Engineer: The target is an endonuclease, or possibly one domain of it: MPDFVLIKKDGSKMYLELKGRFTASDRVKMKRIKKCYPTLDIRMVFQMGTNRITKVSKTTYMQWCAKEGILAYDCKGKPAHIPTEWLEELR

The starting binder is a nanobody: EVQLVESGGGLVQPGRSLTLSCAASGSISEGDLMGWYRQAPGKQRELVAAIIRDIINYADSVKGRFTISRDNAKNSIYLQMNSLRPEDTALYYCARLALSGNYRLYWGQGTQVTVSS

Predicted complex (target, then binder):
């Protein structure tokens, strides 16, 4: 289901979900995952994390994730990558 | 356009070695997150090894036996598989994090590795 799975230094897993568009259906799915699996380390990697969740909302993808307690990273339109802080967790 | 082509699979006896190759159609760099995943019949796809810059990530089941490497000049990653066991039997896939567009993983078609007497 998640796009990438990686193994952290302590043996637990880090799941990465990559999104260019973060739809209402995606947001419902993420809420369900967090409710059903509260200890699952699933993180979002957005192409443009400053995009708004709906046309009329002021809430960005990054802000929505922060409110929901989901770690997320904004690639800001650059080639897909993950932040150095996350890379250090894999060492 | 972005394509990943695996090769090097085959039938081998336990204890032997194989090297898998994954050729990318476009340039790869140290910053690209790439890896090998495998799927045995009736099981979920699982991580084997991933590489980004100087960080290499192995599943516990293959650590010490398998080695992932990257050759940017050949736009390729490799998986050296030593001390092969029957439980390593699976379809092996190369994966690459998408650079733009839909922001997804790109997957190869897979190469079969069968470890059997």
């Amino acid at each position: 289901m998640p796009d990438f799975v990686l193994i952290k230094k302590d043996g637990s897993k880090m799941y990465l979900e990559l999104k260019g568009r973060f739809t209402a259906s995606d947001r419902v799915k993420m809420k369900r995952i967090k409710k059903c699996y509260p200890t699952l380390d699933i993180r979002m990697v957005f192409q443009m994390g400053t995009n708004r969740i709906t046309k009329v909302s002021k809430t960005t993808y990054m802000q929505w994730c922060a409110k929901e307690g989901i770690l997320a990273y904004d690639c800001k339109g650059k080639p897909a990558h993950i932040p150095t802080e996350w890379l250090e967790e894999l060492r | 356009e972005v394509q990943l082509v695996e090769s090097g699979g085959g039938l081998v006896q336990p204890g032997r070695s194989l090297t898998l190759s994954c050729a990318a159609s476009g340039s790869i760099s140290e910053g690209d997150l790439m890896g090998w995943y495998r799927q045995a019949p009736g099981k979920q796809r699982e991580l084997v090894a991933a590489i980004i810059r100087d960080i290499i990530n192995y599943a516990d089941s293959v650590k010490g036996r398998f080695t992932i490497s990257r050759d940017n000049a050949k736009n390729s990653i490799y998986l050296q598989m030593n001390s092969l066991r029957p439980e390593d039997t699976a379809l092996y896939y190369c994966a690459r994090l998408a650079l733009s567009g839909n922001y997804r993983l790109y997957w190869g078609q897979g190469t079969q590795v069968t470890v059997s007497s």

What does the site look like?

Analyst: Largely hydrophobic. Numbering each chain sequentially, without an antibody scheme, binder L33, Y37, L47 and N57 cover the target strand from F4 to I7, with Y37 and N57 hydrogen-bonding to its backbone. The binder's CDR2 loop meets target L87 on a helix, while CDR3 reaches target F4, L18 and the loop around A80. All structures and binding changes here are computed predictions, not measurements.

Engineer: Hypothetically, would L99V with Y103Q, both in CDR3, make binding worse or better?

Analyst: Worse, by prediction. In the parent sequence, L99 rests on target P79, while Y103 contacts target F46, Q47, C75 and A80 and hydrogen-bonds to the K78 backbone. The mutant cannot be placed reliably, so blaming the lost ring is an inference.

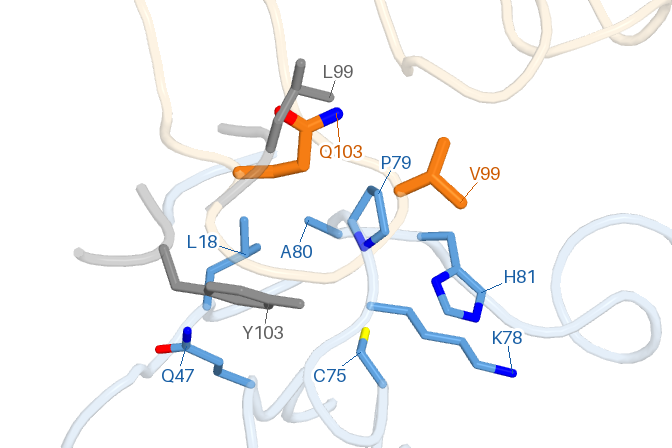
Binder Y103Q and L99V overlaid on the parent pose, with old side chains gray, new ones orange, and target residues including Q47, C75 and P79 blue. Dashes in these pictures mark polar contacts in a single prediction; the discussion ignores those that don't recur across predictions.

Engineer: How do L97I and Y103A affect the thermodynamic favourability of binding?

Analyst: It is predicted to go down. Binder L97 normally sits against target F4, L18 and A80. No dependable pose emerges, and either the altered branching at 97 or the missing ring at 103 could be responsible.

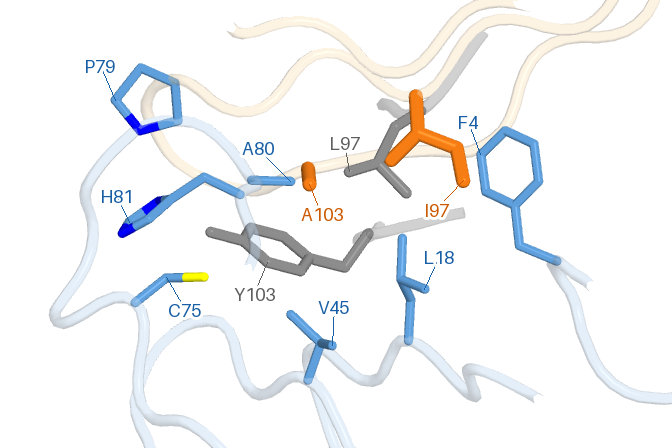
L97I and Y103A overlaid on the parent pose, near target F4, L18 and A80.

Engineer: Quick question: do A98L and L99D improve binding?

Analyst: No, predicted binding stays about the same, so the parent sequence stands. Binder L98 settles against target A80, which alanine only grazes, while D99 gives up target P79. The two effects may cancel.

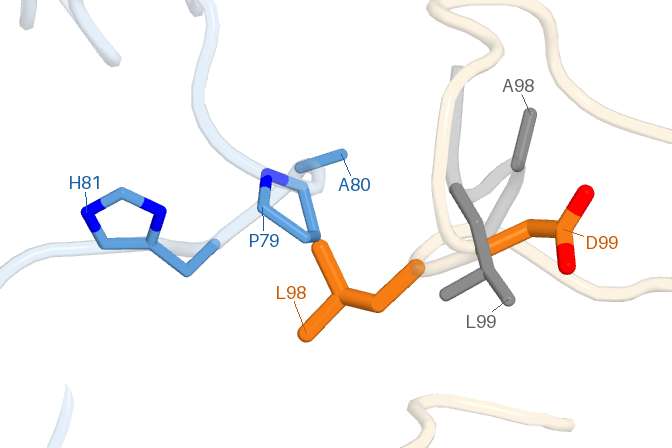
A98L and L99D beside target P79, A80 and H81.

Engineer: Would L33Y in CDR1, with A98E, weaken or strengthen binding?

Analyst: Weaken it, the prediction says. Binder L33 lies on target F4 and L6, and A98 brushes target A80. Extra bulk or charge may suit these nonpolar spots poorly, but there is no trustworthy mutant structure to check.

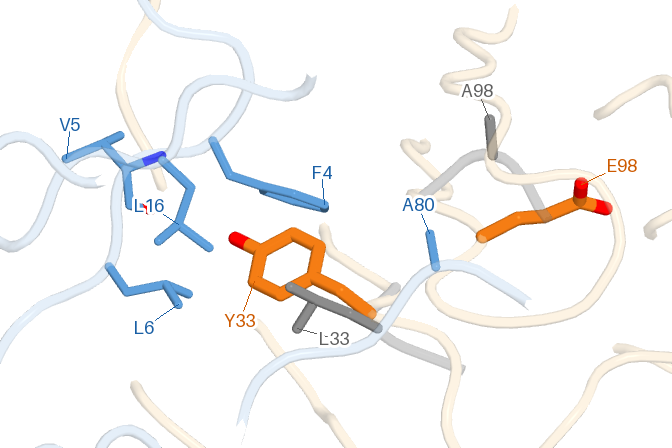
L33Y and A98E overlaid on the parent pose, near target F4, L6 and A80.

Engineer: What happens to favourability with L99I and Y103F?

Analyst: It rises sharply in the prediction, and this becomes the parent sequence. Binder F103 loses the hydrogen bond to target K78 but keeps its other partners and adds target L18, K19 and V45. I99 only skims target P79 and A80. Without its hydroxyl, the ring plausibly sits deeper in a hydrophobic pocket, though neither mutation is isolated.

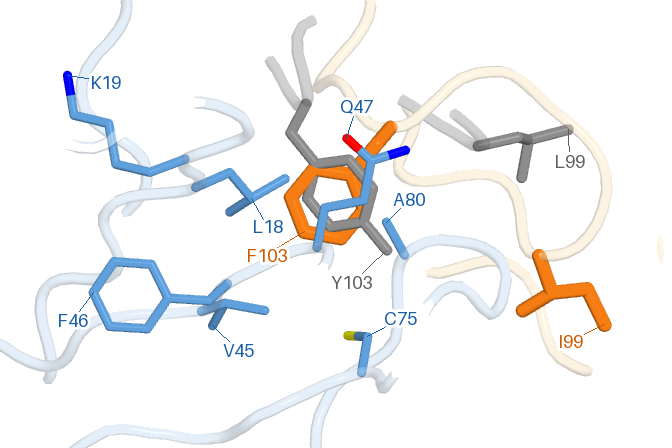
Y103F and L99I with target L18, K19, V45 and F46.

Engineer: Do L33I and Y58F make it bind better?

Analyst: No, it is expected to bind worse. Binder I33 keeps target F4 but loses L6, and position 58 in CDR2 loses its faint touch on target I7. Leucine's shape may fit the strand better.

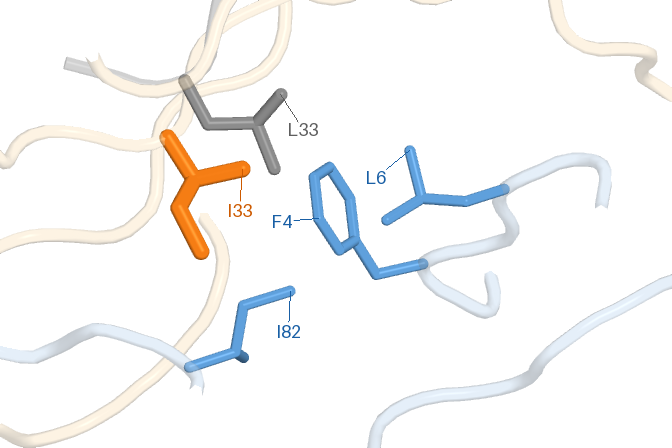
L33I with target F4, L6 and I82.

Engineer: Would G101D and L105F, in CDR3, be worse or better?

Analyst: Far worse, as modelled. In the parent sequence, G101 grazes target P79 and L105 leans on target F4. The mutant's placement is uncertain, so contacts cannot say which mutation hurts.

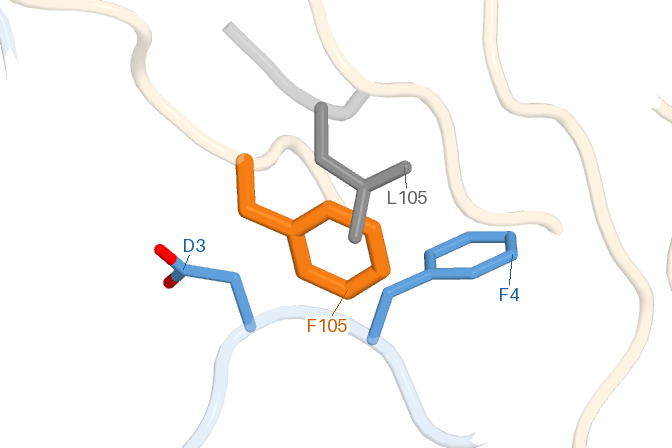
L105F beside target D3 and F4.

Engineer: How does favourability respond to I56L, A98G and L105F?

Analyst: Computed favourability goes up, and all three carry forward. Binder F105 extends from target F4 to D3, L16 and L18, suggesting that a ring fills this patch better. Binder L56 makes no lasting contact and G98 very little, while L97 gains target L18 and I99 gains target P79. This casts suspicion on G101D in the previous mutant.

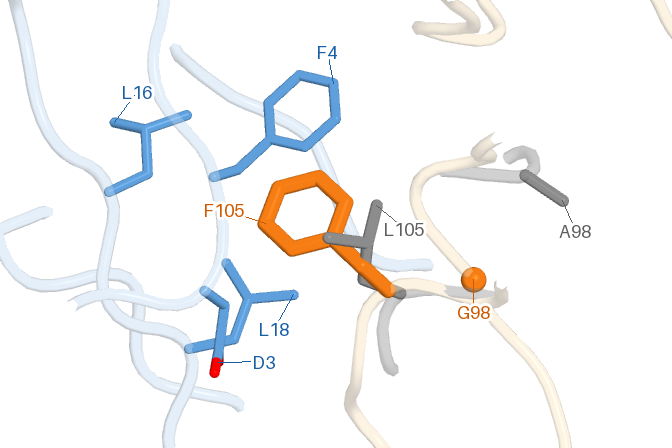
L105F and A98G with target D3, F4, L16 and L18.

Engineer: Do N57Q, I99F and F105L help?

Analyst: No, predicted binding is much weaker. Binder Q57 preserves the backbone hydrogen bond to target I7, but F99 leaves target P79 and L105 loses target L16 and L18. Those CDR3 losses seem the likelier cause.

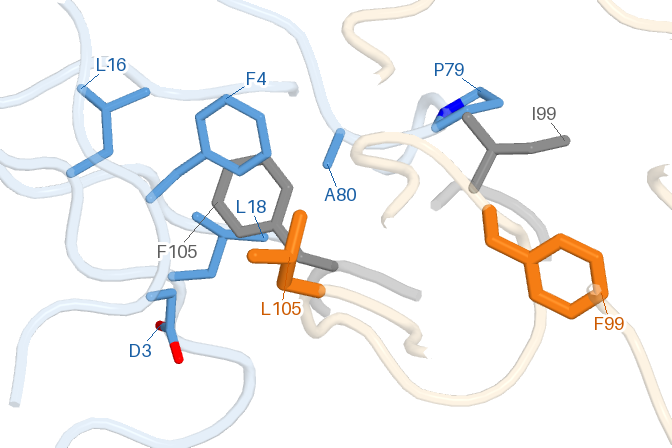
F105L and I99F with target F4, L16, L18 and P79.

Engineer: Hypothetically, is binding worse or better with L33V and Y58M?

Analyst: Worse, in the model. Binder M58 merely brushes target I7 and R91, and V33 loses target L6, as isoleucine does. Branching near the backbone may be unwelcome at 33, although both mutants also change 58.

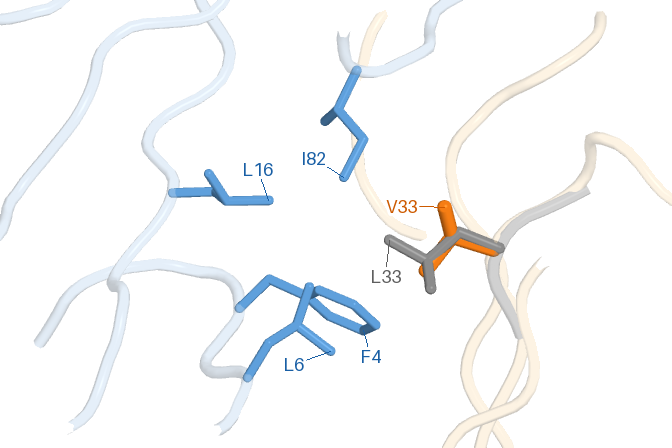
L33V with target F4, L6, L16 and I82.

Engineer: How is favourability affected by I52L and F103G?

Analyst: It is predicted to fall steeply. Binder I52 normally contacts target L87, and F103 fills the pocket around target L18, V45 and F46. Glycine would presumably leave that pocket empty, but no reliable pose confirms this, and I52L may contribute.

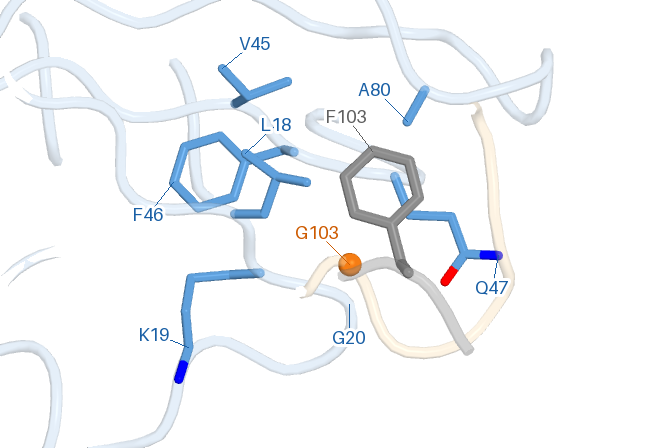
F103G overlaid on the parent pose, near target L18, V45 and F46.

Engineer: Does G31N in CDR1, with L97N, improve binding?

Analyst: Yes, predicted binding goes up greatly, giving a new parent sequence. Binder N31 lightly touches target A80 and H81, where glycine has no steady contact. N97 keeps target A80 but gives up L18 and H81. Elsewhere, binder L33 trades target L6 for I82, I52 gains target L6, R53 gains target L87, and I99 loses target P79. The interface may be settling differently, since the mutated residues' own contacts do not explain the gain.

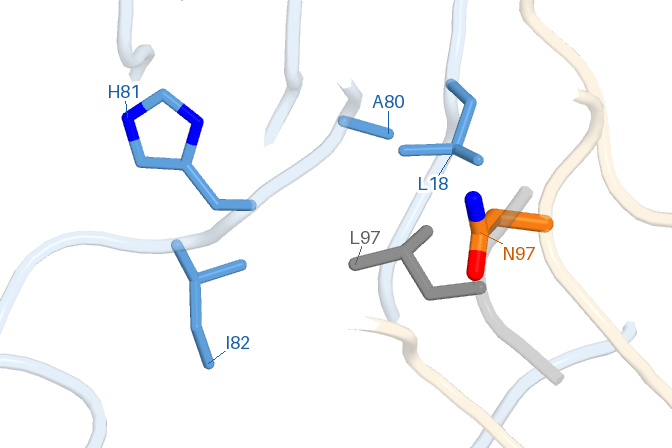
L97N with target L18, A80, H81 and I82.

Engineer: Would N97L with F105L make binding worse or better?

Analyst: Much worse, by prediction. Binder L97 regains target L18, but L105 loses target L16 and L18 while picking up D3. Binder L33 returns from target I82 to L6, I52 loses target L6, and Y37 loses its packing against target V5. Keeping N31 apparently cannot preserve the new arrangement.

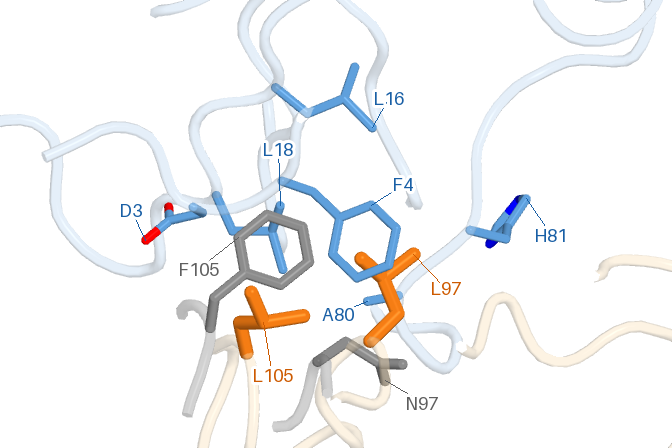
F105L and N97L with target F4, L16, L18 and A80.

Engineer: What do N31I and G101D do to favourability?

Analyst: It drops a long way in the model. Binder I31 loses the light touch on target A80 and H81, while D101 grazes target Q47 just as glycine does. These small changes explain little. Both mutants carrying G101D fare badly, so the loop may need glycine's flexibility or tolerate charge poorly there.

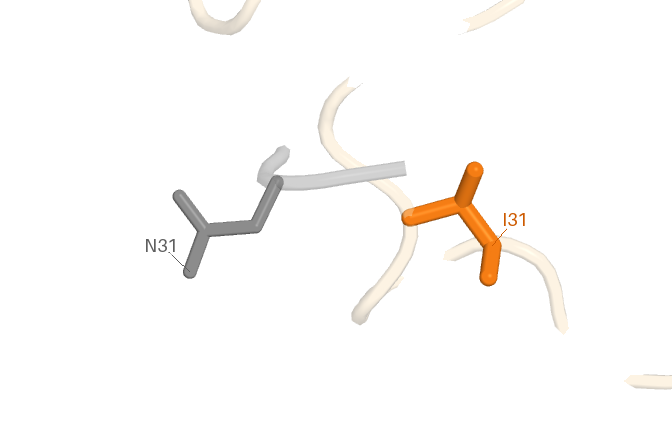
N31I with the old binder laid onto the new pose and no target residue close enough to draw.

Engineer: Does it bind better with D54S, N97L and F105L?

Analyst: No, it is expected to bind far worse. Binder position 54, in CDR2, has no steady contact either way. L97 adds target F4, L18 and H81, yet L105 again loses target L16 and L18. Binder L33 and I52 revert as before, and A95 loses target F4. Extra contacts at 97 do not appear to compensate.

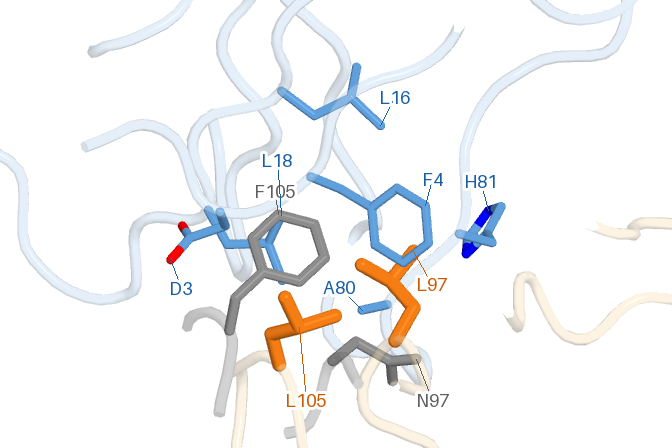
F105L and N97L with target F4, L16, L18 and H81.

Engineer: Would D54Q, I55L and G98L weaken or strengthen binding?

Analyst: Weaken it greatly, as computed. In the parent sequence, I55 lies against target L87 and L90, G98 skims target A80, and D54 has no stable partner. Altered helix packing or crowding at 98 is possible, but the mutant has no convincing pose.

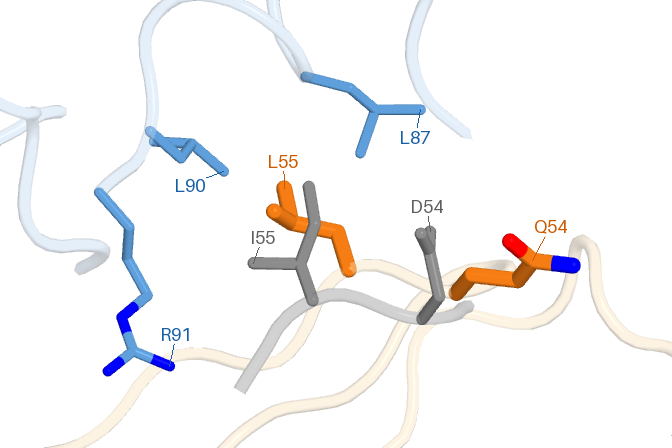
I55L and D54Q near target L87, L90 and R91.

Engineer: Which design is best overall?

Analyst: The one carrying G31N, I56L, L97N, A98G, L99I, Y103F and L105F, predicted to bind far better than the start, with a confidently modelled interface: EVQLVESGGGLVQPGRSLTLSCAASGSISENDLMGWYRQAPGKQRELVAAIIRDILNYADSVKGRFTISRDNAKNSIYLQMNSLRPEDTALYYCARNGISGNFRFYWGQGTQVTVSS

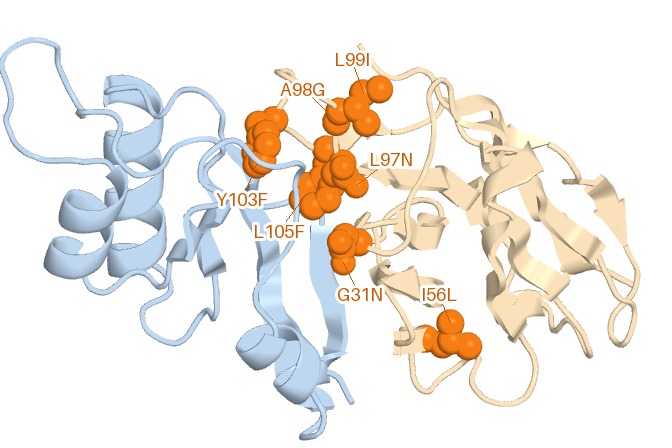
The whole final complex, with the target pale blue, the binder pale orange, and side chains differing from the start as orange spheres.

Engineer: What does this target want from a binder?

Analyst: The predictions favour two phenylalanines in CDR3. Binder F103 occupies the pocket around target L18, V45, F46 and C75, with a backbone hydrogen bond to target G20, and F105 covers target F4, L16 and L18. Binder Y37 and N57 supply polar groups for the backbone of target V5 and I7. Aliphatic side chains complete the fit: binder L33 on target F4 and I82, L47 on target I7, and I52 and I55 on target L87. Near target A80, the favoured pair is asparagine at binder 31 and 97.

They disfavour mutants that remove the ring at binder 103 or 105, replace L33 with tyrosine, isoleucine or valine, or put aspartate at 101. Since every mutant combines mutations, each single-position preference remains an inference.